User: The target is a Rieske domain-containing protein from Methanosarcina: MVGKMSSEKVPEKGSNPDFEPPWFYAADENSLKEGKLLHVEPGGRNVLLLKTEGEIHAFTNICPHARCPMDRGRLEEFTLTCLCHGRRFDVRTGECLNDSLQLKRYKWKLEGGKIGVKIE

The starting antibody Fv, numbered sequentially along each chain, is: VH: EVQLVQSGAEVKKPGESLKISCKGSGYTSTNPLIGWVRQMPGKGLEWMGLINIKRSYTEYSPSFQGQVTISADKSITTAYLQWSSLKASDTAMYYCARPVSGHGRGLDSWGQGTLVTVSS VL: DIVMTQTPLSSPVTLGQPASISCRSSQSLDGGFDGGDLSWLQQRPGQPPRLLIYEASVRHSGVPDRFSGSGAGTDFTLKISRVEAEDVGVYYCMQTYQFPRTFGGGTKVEIK

Modelled complex:
């Protein structure tokens, strides 16, 4: 597998031979556990991965209010709270519950036990 | 164009209950927030709290927590402000207002106000 | 709670002359957004408030360009380049940086 050997010699941040642009490797599926918030940088973009009710979600890791890191927040069921200034987001939609803000969502996919995120 | 239409003026006695309304029209599934603002006679503006009509999420300013009830009927895009037992100090103009779409930073739509007078 | 302090409390202005209103917050409102979480409202006599400026400096739709906002951090200014009769009223700053949202105490602009 020439591509597999080449991927170990292509050490670009967020690149992986299992994914081609606009898709970038973000994390192994097994590294993302229920209730976990994980900051990743697929394609150089600050992305938050989380898992709740068995479903993976991908968002910007930058709070749209004040740019605080979302991975430092609190996930309670379907509510993700940015702990800097208390903006609360519904993880099923990215909508802010207590402000007129939207947490940007990213498309994701699983390939070979790896999570890829679409960066366009 | 979002319009907020409030219920009419009320004259009440101390101890009576009251529920006033704020009905949204013109649209908006993308901005489900209605905030309430009190203006006592001759005084400035005070933030009371808000409701996310879409999610039935309510948040109160600390000085109003337990003093009033904010609620909504999503089916008619209407928010409510309610007192179980009015006091003379509740005499004020009450406004509803909505944040700027896409950003929760300004209040770009205001109701006409509901004057509540509580006197013996 | 973030305390918003407005000065002056009253601003009598000759028609056609500039007015300048200051708003100071008890803590920085700089959140990485342009200008910060500061808005300006106008309340004409007998009317509900209306939005003039949001994000400290962005003029709301339909607001005349004689109104401008500036500032960052803890210090913000609303300027009216040439005051007109319709500009009489009370002006409030409001922060949405931290809950609860809070207003300044207001500045009354009147024609002298």

Expert: Every structure and binding outcome here comes from computation, not from experiment.

User: What does VH E59P do?

Expert: VH E59, in CDR-H2, hydrogen-bonds to target N98 and rests against it. The variant ranks worse than the start. The model cannot place it reliably, but proline has no side-chain group to make that bond and may also distort the backbone.

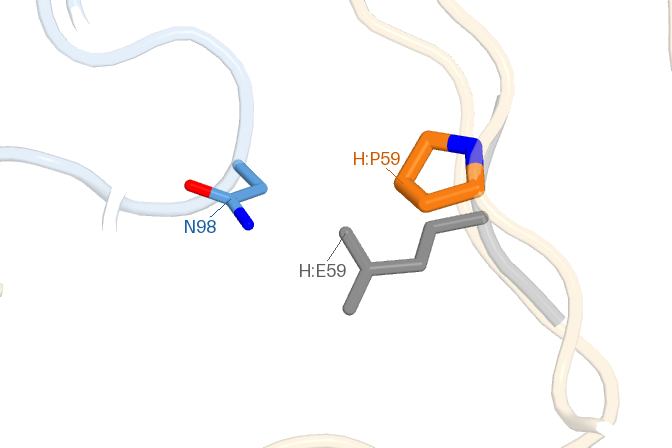
VH E59P beside target N98, with the old side chain gray, the new one orange and the target blue. Throughout, dashed lines are the polar contacts of just the one model drawn; the text follows the consensus of the predictions, so the two can differ.

User: What about VH L33S together with VH K54H?

Expert: VH L33, in CDR-H1, lies against target N98, D99 and S100, while VH K54, in CDR-H2, forms a salt bridge with target E95. The predicted effect is negative, and no dependable pose emerges. Reduced packing, a lost charge pair or both could be responsible.

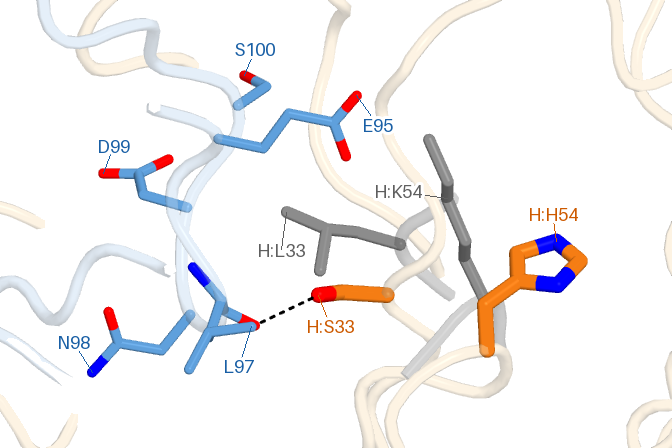
VH L33S and K54H with target E95, L97, N98, D99 and S100.

User: And VH Y57N?

Expert: This CDR-H2 tyrosine hydrogen-bonds to target R88 and covers R88, L97 and N98. By the model, the variant is less likely to bind. Its placement is uncertain, though asparagine is probably too small to span the surface the ring covers.

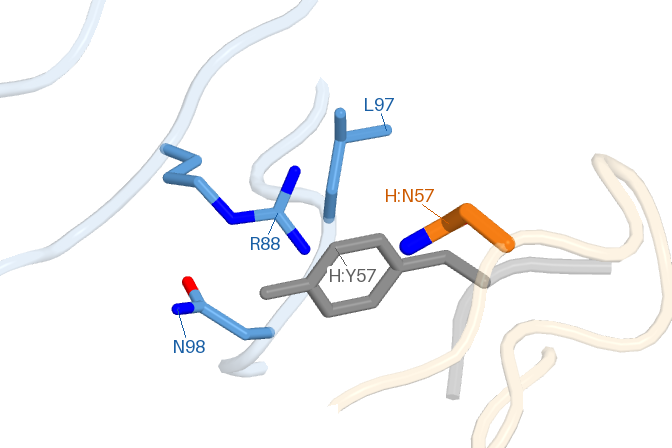
VH Y57N with target R88, L97 and N98.

User: How does VH R55Y fare?

Expert: VH R55, also in CDR-H2, forms a salt bridge with target D90 and leans on L97, but sits near the target's positively charged R92. The variant ranks far better and becomes the working design. The tyrosine fits against target D90, E95 and L97 and hydrogen-bonds to T93 and E95. Elsewhere, VH N31 gains a hydrogen bond to target S100, and VH H103 meets target H65 and bonds to its backbone. A neutral ring likely helps by filling this site without repelling R92.

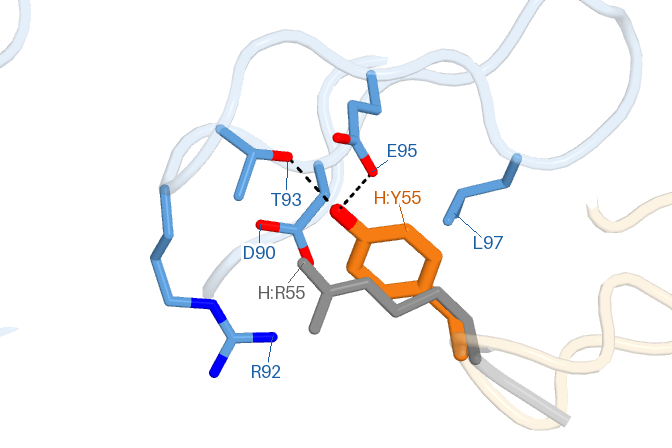
VH R55Y with target D90, R92, T93, E95 and L97.

User: What happens with VH E59N?

Expert: VH E59 still touches and hydrogen-bonds to target N98. The change is computed to be unfavorable. Asparagine makes no lasting target contact, probably because it is too short. VH K54 now presses against target E95, while VH H103 loses its packing against target H65.

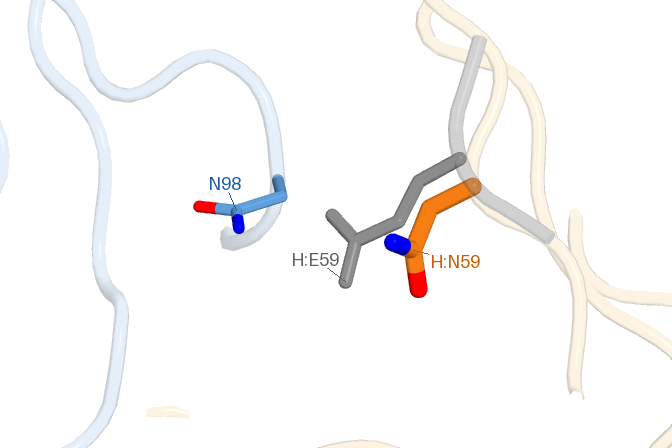
VH E59N with target N98.

User: What about VH Y55E?

Expert: VH Y55 lies across target D90, E95 and L97, bonding to T93 and E95. The predicted effect is strongly negative. There is no trustworthy pose to inspect, but glutamate removes the ring and would bring negative charge to an already acidic patch.

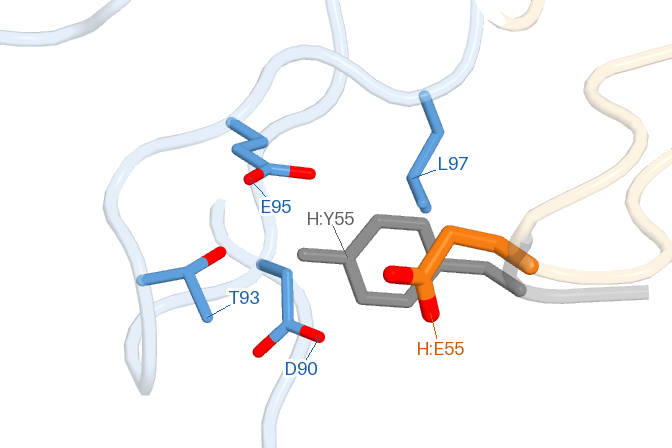
VH Y55E with target D90, T93, E95 and L97.

User: And VH E59T?

Expert: The glutamate's partner is again target N98. This variant ranks worse than the working design. Threonine holds no stable contact, and both the VH N31 bond to target S100 and the VH H103 contacts with target H65 disappear. As with asparagine, polarity without reach seems insufficient.

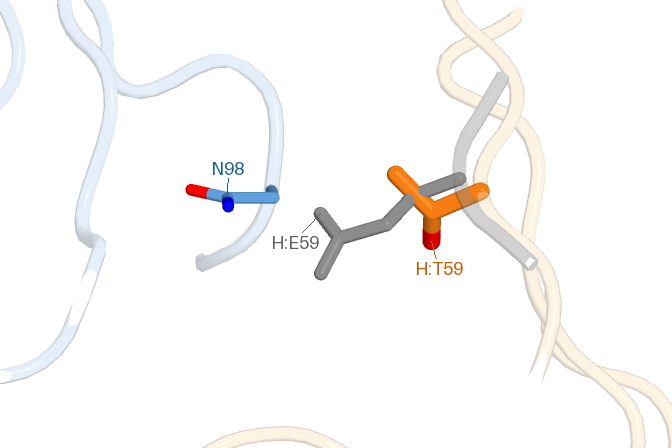
VH E59T with target N98.

User: What does VH N52Q do?

Expert: VH N52, in CDR-H2, sits against target L97 and hydrogen-bonds to its backbone. The model makes this variant less likely to bind. Glutamine still touches L97 but drops the bond, and VH N31 loses its bond to target S100. The extra methylene probably pushes the amide out of register.

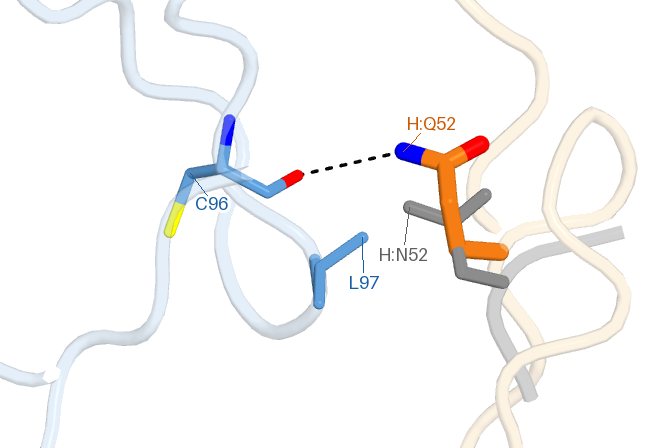
VH N52Q with target C96 and L97.

User: How do VL G32D and VL Y97L fare together?

Expert: VL G32, in CDR-L1, has no consistent partner. VL Y97, in CDR-L3, contacts target H65 and H85, hydrogen-bonds to H85, and bonds through its own backbone to target H65 and R87. The pair is computed to be favorable, so both changes join VH R55Y in the working design.

Leucine keeps the backbone bonds and H85 packing, while the aspartate finds no regular partner. The VH N31 bond to target S100 and the VH H103 contacts with target H65 are lost. These contacts do not explain the gain, and neither change can be credited alone.

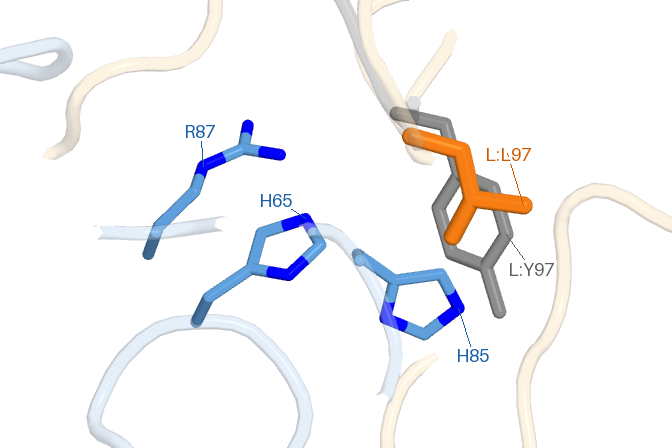
VL Y97L with target H65, H85 and R87.

User: What happens with VH Y55R?

Expert: The tyrosine still covers target D90, E95 and L97 and bonds to T93 and E95. Restoring arginine ranks worse. It forms salt bridges with D90 and E95, bonds to T93 and touches L97, so it hardly lacks partners. Ring packing may be worth more here than charge pairs, which must compete with water.

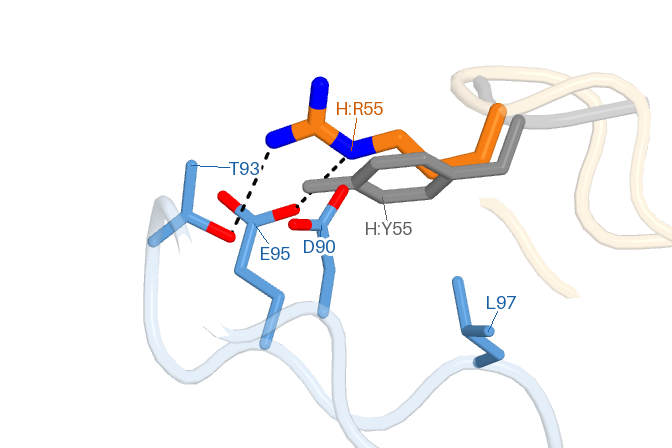
VH Y55R with target D90, T93, E95 and L97.

User: And VH V100L?

Expert: VH V100, in CDR-H3, only grazes target S100. The predicted effect is about neutral, and the working design keeps valine. Leucine hydrogen-bonds to S100 through its own backbone, so the larger side chain appears to add little.

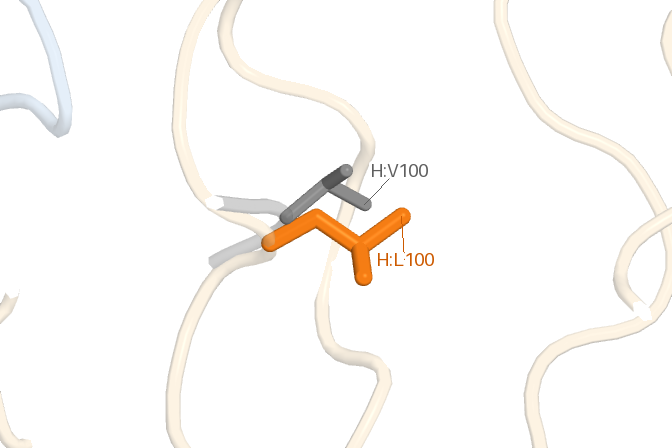
VH V100L, with no target residue near enough to be drawn.

User: What about VH L50Y with VL F33D?

Expert: In the working design, VH L50 in CDR-H2 rests on target N98, and VL F33 in CDR-L1 on target A66. The variant is far less likely to bind, by the model. The tyrosine only brushes N98 and the aspartate has no persistent contact, although VH G102 gains a backbone-to-backbone bond with target S100 and VH H103 reaches target L101. Lost nonpolar packing is a plausible cause, but the share of each change is unknown.

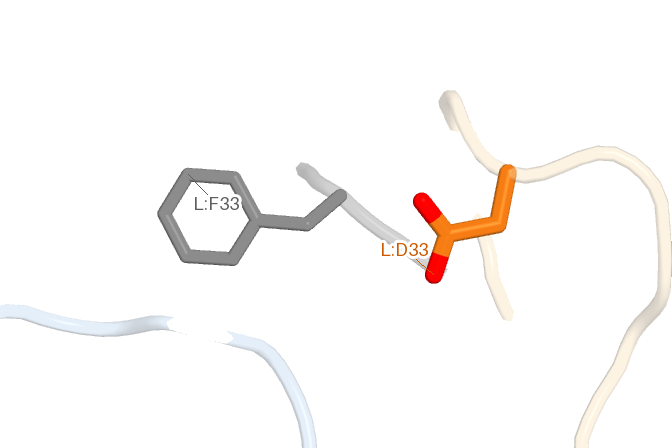
VL F33D, with the old binder laid onto the new pose and no target residue near enough to be drawn.

User: How do VH Y55T and VH E59H fare together?

Expert: VH Y55 engages target D90, T93, E95 and L97, and VH E59 hydrogen-bonds to target N98. The combination is computed to be highly unfavorable, and its binding geometry is unresolved. Threonine probably cannot fill the ring's space, and histidine may miss N98, but the effects cannot be separated.

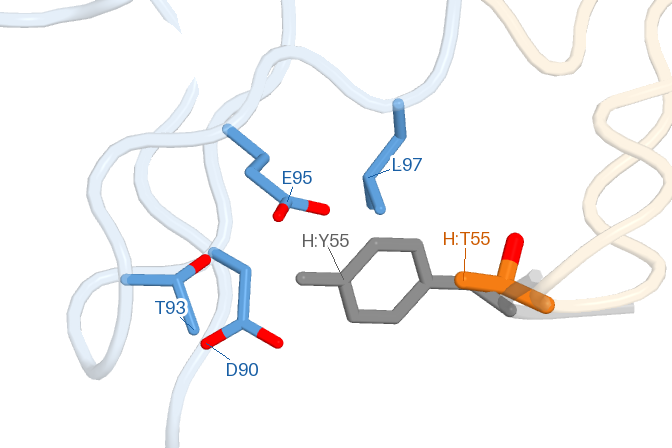
VH Y55T with target D90, T93, E95 and L97.

User: What does VL G31N do?

Expert: VL G31, in CDR-L1, makes no sustained contact with the target. The predicted effect is positive, and the change enters the working design. Asparagine settles against target A66, and nearby VL F33 gains contact with target P64. Replacing a flexible glycine may steady the loop as well as add surface.

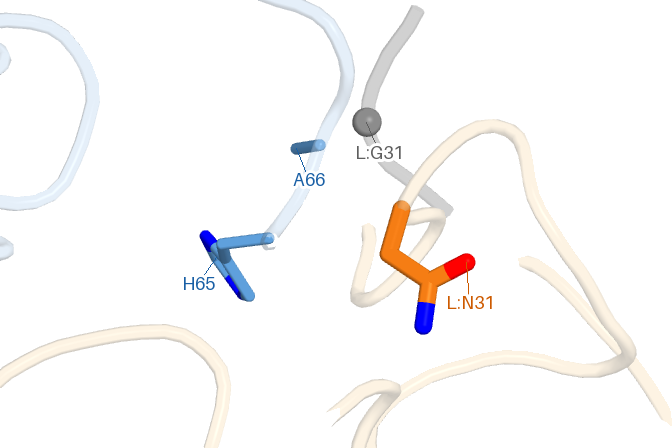
VL G31N with target H65 and A66, the old binder laid onto the new pose.

User: Which design ranks best overall?

Expert: The one carrying VH R55Y with VL G31N, G32D and Y97L, which ranks far better than the start: VH: EVQLVQSGAEVKKPGESLKISCKGSGYTSTNPLIGWVRQMPGKGLEWMGLINIKYSYTEYSPSFQGQVTISADKSITTAYLQWSSLKASDTAMYYCARPVSGHGRGLDSWGQGTLVTVSS VL: DIVMTQTPLSSPVTLGQPASISCRSSQSLDNDFDGGDLSWLQQRPGQPPRLLIYEASVRHSGVPDRFSGSGAGTDFTLKISRVEAEDVGVYYCMQTLQFPRTFGGGTKVEIK

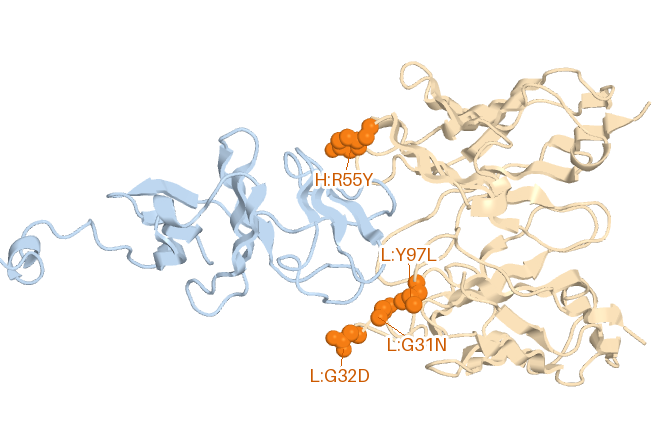
The final complex, with the target pale blue, the binder pale orange and side chains that differ from the start as orange spheres.

User: What does this target want from a binder?

Expert: In the final, confidently modelled interface, VH holds the target's surface from R88 to S100. The predictions favor tyrosines at VH 55 and 57, a short amide at VH 52 for the target's L97 backbone, and a glutamate at VH 59 long enough to reach target N98. VH L33 and L50 supply nonpolar packing and VH K54 pairs with target E95, though none is varied alone.

VL N31, D32 and F33 cover the target's P64 to R67 loop, where VL D32 now forms a salt bridge with R67. The backbones of VL T96 and L97 bond to target R87. VL D37 bonds to target H65, VL F99 lies against target R87 and N98, and VL R101 pairs with target D99.

The predictions argue against a charged residue at VH 55, especially glutamate, against shortening VH 57 or 59, and against lengthening VH 52. They also disfavor the paired changes that trade nonpolar contact residues for more polar ones.